Mutations in a minibinder against a DUF6988 family protein

The target is a DUF6988 family protein from Gammaproteobacteria.

Target sequence: MNESVKKAYDLSVAINSALEGVQIPNKDSHFLPTLFHSTVIEHHRSIVTLIDKSLHGSASALVRPLFESYVKGLWFSTCASQSDFNKLRKDKFEKKFGDLVSDIDKVNNNGLAKPKKNYWPTLNSLTHSGAAQLGRKYSGDKITNSHTDDFLKEILDFSGNYALLSCGEIAKLSGNEKSQAAFLSIASEVHGL

Starting binder sequence: MKSLFERIKRKYKKDDVFSGLLRLIAEMFNSRIFSDDDEKEDIKKALRKEFKKYKGEKYKEFK

Structure prediction before any mutation:
């Protein structure tokens, strides 16, 4: 577990370094999605910190908010209209999470030529199940440290992957070439690319 | 016939190379949740090829 926490912490540090000093264009289509992606990155750091402090229940509770914020960041950068941005600023934006996922699916899957698994309905189901479903997968036996370690590794990997994707989305929205190169370097090193 | 990365780039032909790579990495992460190992390996192979090409040739689109 200590090695997994160290790798996750190093990832969080690398993400923040990649985005250091980055400026986002001052318009709703760029600034508002960045706030959601920044929240993803913060939740990842919080999950790592909580796991390092053996606060596993609190860490697990952040997995769903982390993923929901990533989806909202994508939705507002790919699907939202100016009316949607106006509603968000007034704290009047209301849309079911499943509809956000469905809208993103339409944009991302359009033009791929063959039937494929629909990633977003399964991810929407995971959002409703969150860390509880991950925990059931790895804690079906007696509660042991090694069983808990497999579950915590999955939480660290899941949250790290989406924090890294949010880093890439911020780098995209900024147009900052240094941050974009840093993101690709991190992804290459972490995932053997 | 054509690599998965090239199909994604053609689909989003107005996107720059960074956007295409980001999309491909996102697909890799999303597919891990669904345990399609063959698709994951195809995506990883495409990513390695594109990273090697741009690292070796200096990334013009990153300036």

All structures and binding effects described here were inferred by computation, and none was observed experimentally.

1. For the Ile25Lys, Phe29Leu, Asp36Ser variant, the predicted affinity declined sharply. On the binder's second helix, Ile25 had rested against target Phe183, and Phe29 against target Asn161, Leu164, Leu165 and His191; Asp36 had no stable partner. The variant could not be placed reliably on the target. Burying a charged lysine in a nonpolar site was a plausible cause, though it was not tested alone. The starting design remained the running best.

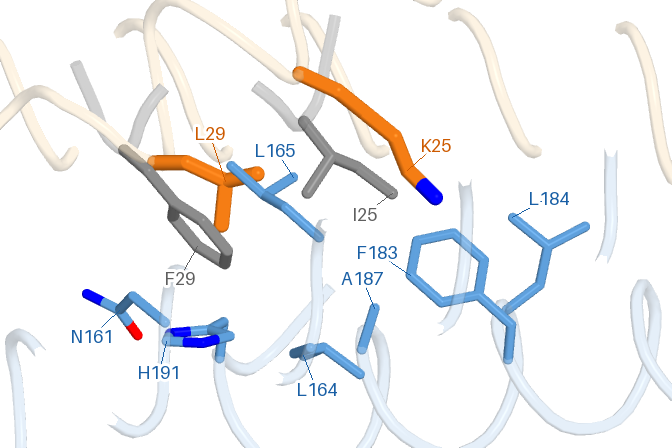
Ile25Lys and Phe29Leu overlaid on the earlier pose near target Leu165, Phe183 and His191, with old side chains gray, new ones orange and target residues blue. Dashes in these pictures mark polar contacts in a single prediction; the description keeps to bonds found in a majority of the models.

2. The modelled interaction between the target and the Ile25Val, Phe29Trp, Asn30Gln, Lys55Ala variant benefited. As the binder shifted, Val25 met target Leu165 and Ala187 as well as Phe183. Trp29 lay against target Asp157, Phe158, Asn161 and Tyr162, hydrogen-bonding to the last, as an indole's broad face and NH group allow. Gln30 preserved a hydrogen bond to target Tyr162, while Ala55 gave up one to target Ser188. No single mutation could be credited, and all four entered the running best.

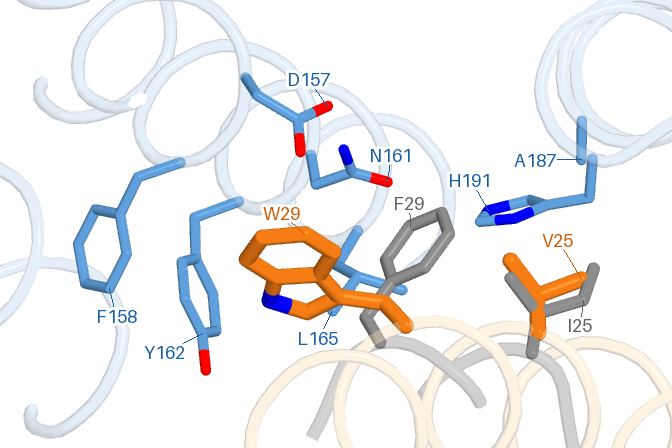
Phe29Trp and Ile25Val among target Phe158, Tyr162, Leu165 and Ala187.

3. Consider Ser19Val, Asp36Asn, Phe51Gln and Phe62Met. Relative to the running best, predicted affinity was lowered. Val19 settled against target Lys172, and position 36 stayed uninvolved. However, Gln51 lost the third helix's aromatic contact with target Leu184 and Leu193, and Met62 left target Leu184 and Ser188, only grazing Glu177. Uncovering these leucines probably outweighed any gain. The variant was set aside.

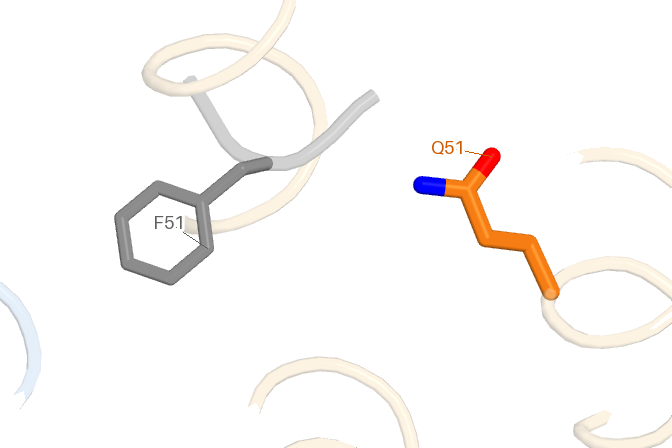
Phe51Gln, with the old binder overlaid on the new pose and no target residue near enough to draw.

4. Our model estimated that Ile8Val, Arg48Phe and Lys52Met did not appreciably change binding. Phe48 exchanged hydrogen bonds to the backbone of target His191 and Gly192 for nonpolar contact with target Leu184, retaining Leu193. Met52 also reached target Leu184, and Val8 found target Leu112. In the shifted pose, binder Phe51 lost both its leucine partners, so the new side chains seemed to replace existing coverage. None was kept.

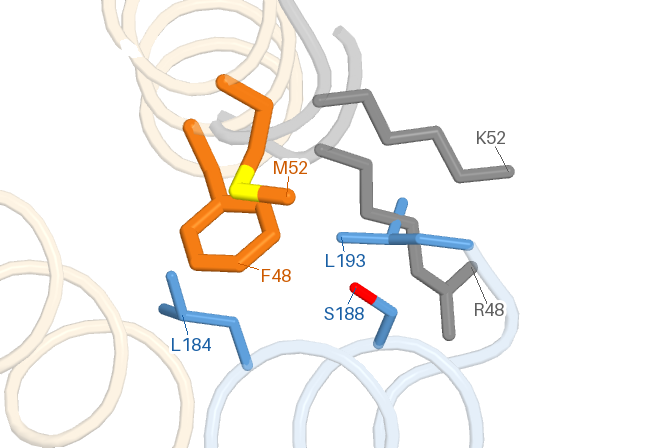
Arg48Phe and Lys52Met near target Leu184, Ser188 and Leu193, with the old binder overlaid on the new pose.

5. Basically, Arg23Phe pushed predicted binding upward. On the second helix, Arg23 had leaned against target Asn108 and hydrogen-bonded to its backbone; Phe23 lay against target Leu112 instead. Shielding a leucine from water was apparently worth more than that hydrogen bond. This lone mutation joined the running best.

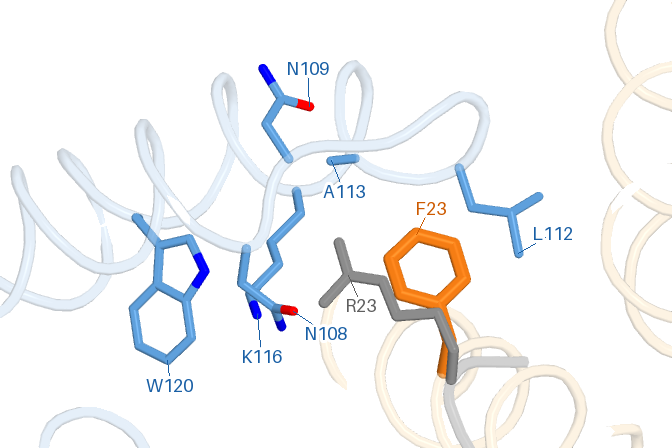
Arg23Phe beside target Asn108 and Leu112.

6. For the Arg7Lys, Phe18Tyr, Glu27Arg, Ile33Val variant, the computed affinity declined. Tyr18 retained the phenylalanine's site among target Gly168, Ala171, Lys172, Gln180, Phe183 and Leu184, adding a hydrogen bond to the Gly168 backbone. Lys7 lost the arginine's bond to the target Gly111 backbone, and positions 27 and 33 lost marginal contacts. Either these losses or the cost of stripping water from the tyrosine hydroxyl could have been responsible. The running best stood.

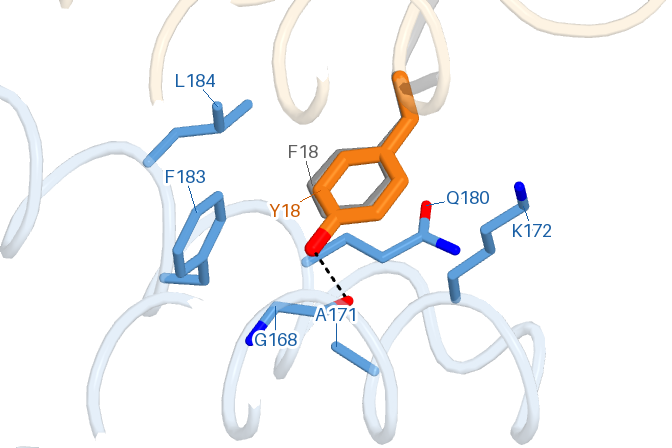
Phe18Tyr among target Gly168, Ala171, Lys172, Gln180, Phe183 and Leu184.

7. The predicted interaction between the target and the Glu27Tyr, Ser31Gln, Phe51Met variant suffered. Binder positions 27 and 31, which had only brushed the target near Tyr119, no longer engaged it. Met51 held target Leu193 but not Leu184, suggesting that a flexible chain bridged the pair less well than a ring. These mutations were dropped.

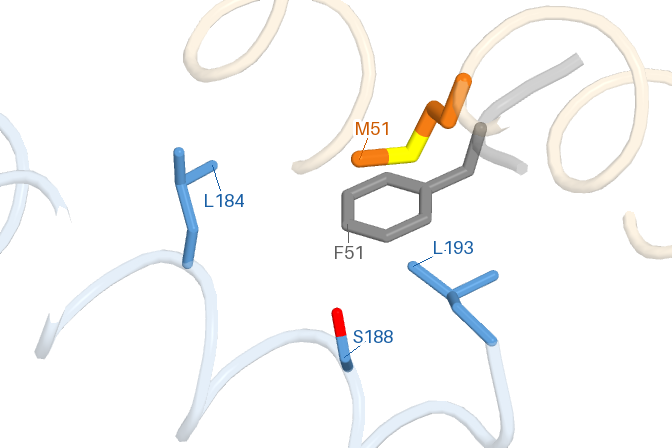
Phe51Met near target Leu184, Ser188 and Leu193.

8. Consider Ala26Asn. The expected affinity was neither raised nor lowered relative to the running best. Asn26, on the second helix, touched target Leu165 as alanine had, and its amide gained no hydrogen bond. The binder shifted, trading several contacts elsewhere, and the mutation was not adopted here.

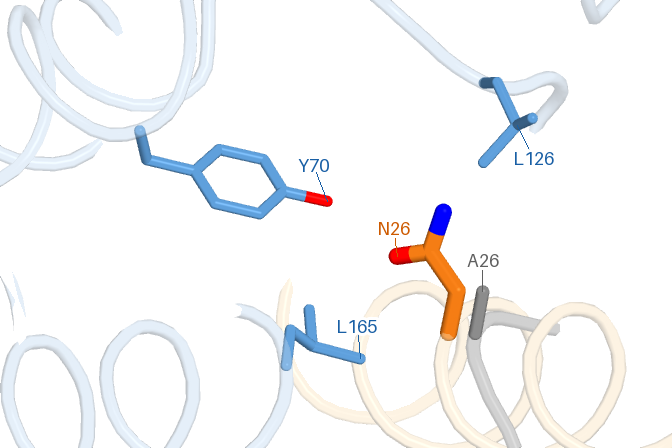
Ala26Asn near target Tyr70, Leu126 and Leu165.

9. Our model estimated that Phe23Val, Glu27Lys and Tyr59Arg diminished binding. The smaller Val23 lost target Leu112, and Arg59, in the binder's tail, abandoned the tyrosine's contacts with target Ala181 and Leu184. Lys27 reached target Asn110, and binder Lys58 formed a salt bridge with target Glu177, but these gains apparently did not repay the removal of two rings. The running best was unchanged.

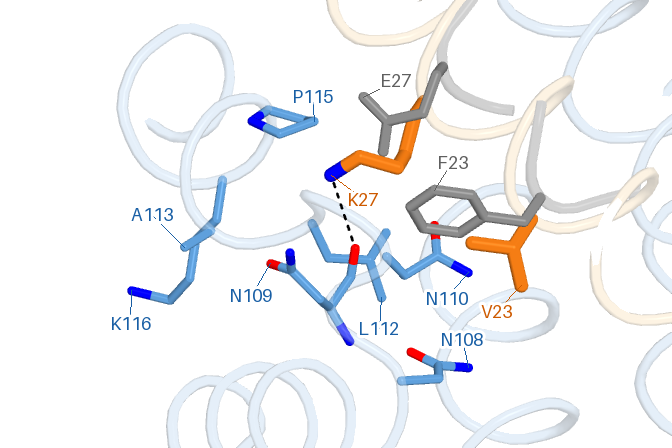
Glu27Lys and Phe23Val near target Asn108, Asn110 and Leu112.

10. Basically, Ala26Asn, Ile33Lys and Leu47Ile pushed modelled binding upward. Ile33, late in the second helix, had scarcely reached target Leu123, whereas positively charged Lys33 formed salt bridges with target Glu154 and Asp157. Asn26 stayed against target Leu165, and Ile47 grazed target Leu193. Binder Gln30 also gained hydrogen bonds to the backbone of target Asn110 and Gly111. Since Ala26Asn alone had been neutral, the lysine was a plausible but unproven contributor. All three were carried forward.

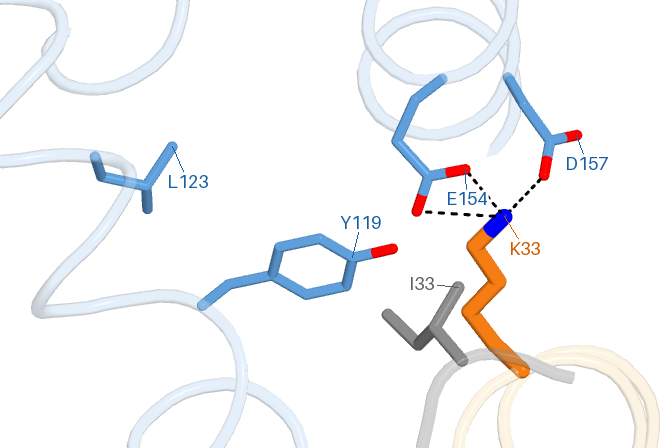
Ile33Lys near target Leu123, Glu154 and Asp157.

11. For the Phe34Glu variant, the predicted affinity held steady. Phe34, in a binder loop, had covered target Lys114, Pro115, Asn118 and Tyr119, while Glu34 found no lasting partner. The binder shifted, Gln30 returned to target Tyr162, and Lys33 lost target Glu154. The contacts did not explain why these losses cost so little. Phe34 was retained.

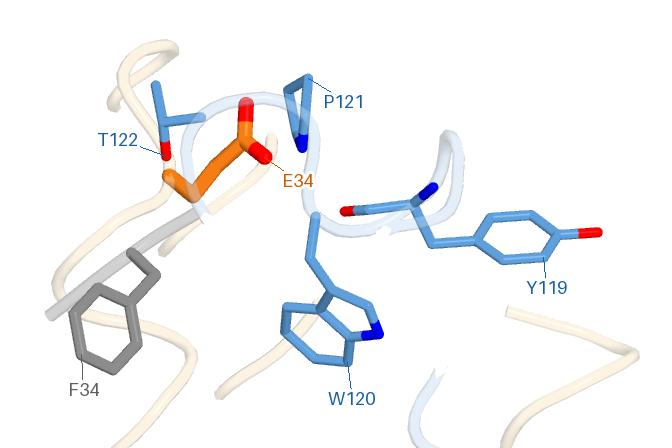
Phe34Glu near target Tyr119, Trp120, Pro121 and Thr122, with the old binder overlaid on the new pose.

12. The computed interaction between the target and the Leu22Ala, Gln30Lys variant suffered greatly. Leu22, on the second helix, had filled a site formed by target Gly168, Glu169, Lys172 and Phe183. Gln30 had touched target Pro115 and bonded to the backbone of target Asn110 and Gly111. No dependable binding arrangement emerged. Alanine probably left a cavity, although the lysine may also have interfered. Both were rejected.

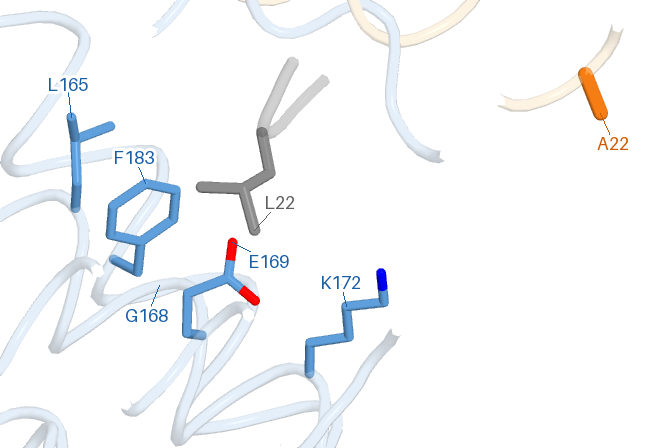
Leu22Ala overlaid on the earlier pose near target Gly168, Glu169, Lys172 and Phe183.

13. Consider Arg7Trp, Leu22Ala, Phe34Arg and Tyr59Glu. Predicted affinity fell far below that of the running best. Again the binder could not be positioned with confidence. Arg7 had only skimmed target Asn109, and Phe34 had already appeared dispensable, but Tyr59 had covered target Ala181 and Leu184. The recurrence of Leu22Ala strengthened the inference that its site needed a larger nonpolar side chain, without isolating it. Nothing was kept.

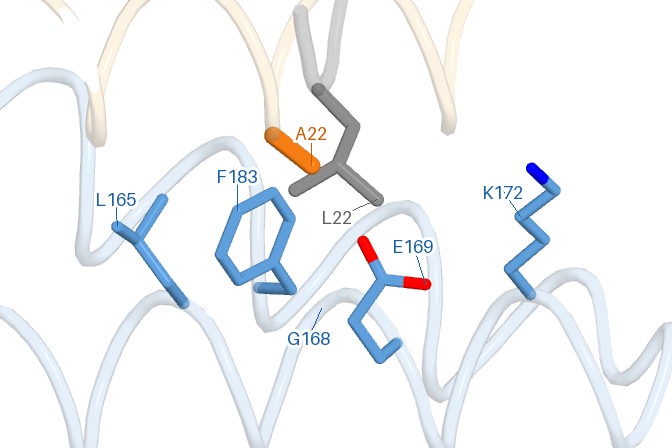
Leu22Ala overlaid on the earlier pose beside target Leu165, Lys172 and Phe183.

14. Our model estimated that Glu27Tyr and Trp29Ile left binding about the same. Ile29 kept target Asn161 and His191 and gained Leu165, but lost target Asp157, Phe158 and Tyr162, including the hydrogen bond. Tyr27 lay against target Tyr119 and Trp120, whereas glutamate had made only glancing contacts. One aromatic contact may have offset the loss of another. The running best remained.

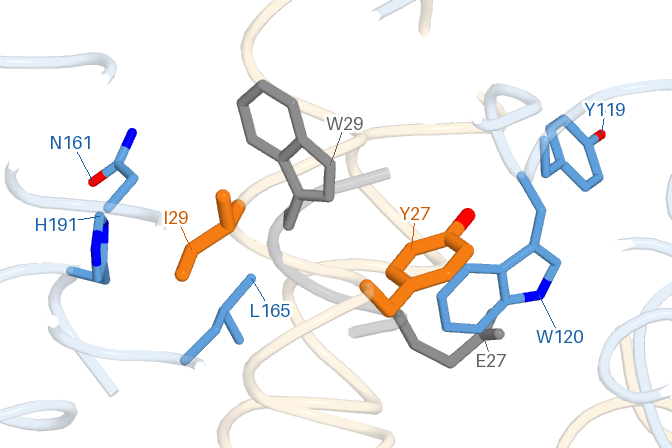
Trp29Ile and Glu27Tyr near target Tyr119, Trp120, Leu165 and His191, with the old binder overlaid on the new pose.

15. Basically, Ser19Pro and Asp37Lys pushed expected binding upward. Pro19 nestled against target Lys172, which serine had hardly reached; proline offers a nonpolar ring and is often tolerated near the start of a helix. Position 37 made no stable target contact before or after. The binder shifted, Gln30 regained target Tyr162, and Lys33 lost its bridge to target Glu154. The two mutations' effects could not be separated, and both were kept.

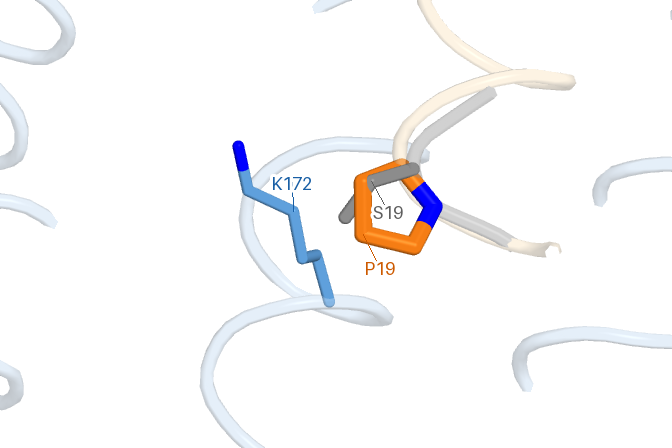
Ser19Pro beside target Lys172.

This last variant was the best overall, with a confidently modelled interface and predicted binding far better than that of the starting design.

Final binder sequence: MKSLFERIKRKYKKDDVFPGLLFLVNEMWQSRKFSDKDEKEDIKKAIRKEFKKYAGEKYKEFK

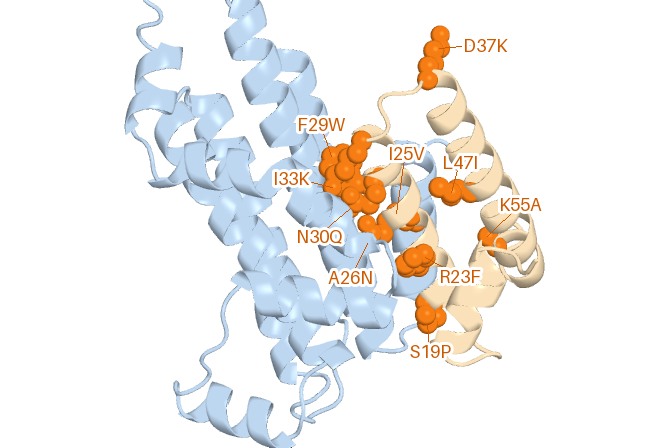
The final complex, with the target pale blue, the binder pale orange and side chains that differ from the start as orange spheres.

The predictions favored a largely nonpolar face on the binder's second helix: Phe18 and Leu22 around target Gly168, Lys172 and Phe183, Leu21 against target Leu184, Val25 against target Phe183 and Ala187, and Met28 against target His191 and Leu193. Pro19 extended this face at target Lys172. Trp29 and Gln30 supplied hydrogen bonds to target Tyr162, although isoleucine at 29 was tolerated alongside Tyr27. Binder rings at 51, 59 and 62 covered target Leu184 and its neighbors.

Phenylalanine at binder position 23 gave the only gain traceable to one mutation, although its contact with target Leu112 was not evident in the final pose. Peripheral contacts were changeable: binder Lys33 ended against target Asn118 and Tyr119, and positions 26 and 34 tolerated polar replacements. The predictions disfavored variants that shrank Leu22, put a charge at 25, or removed aromatic rings from the Leu184 patch without replacing their coverage, though each of these changes was seen only in combination with others.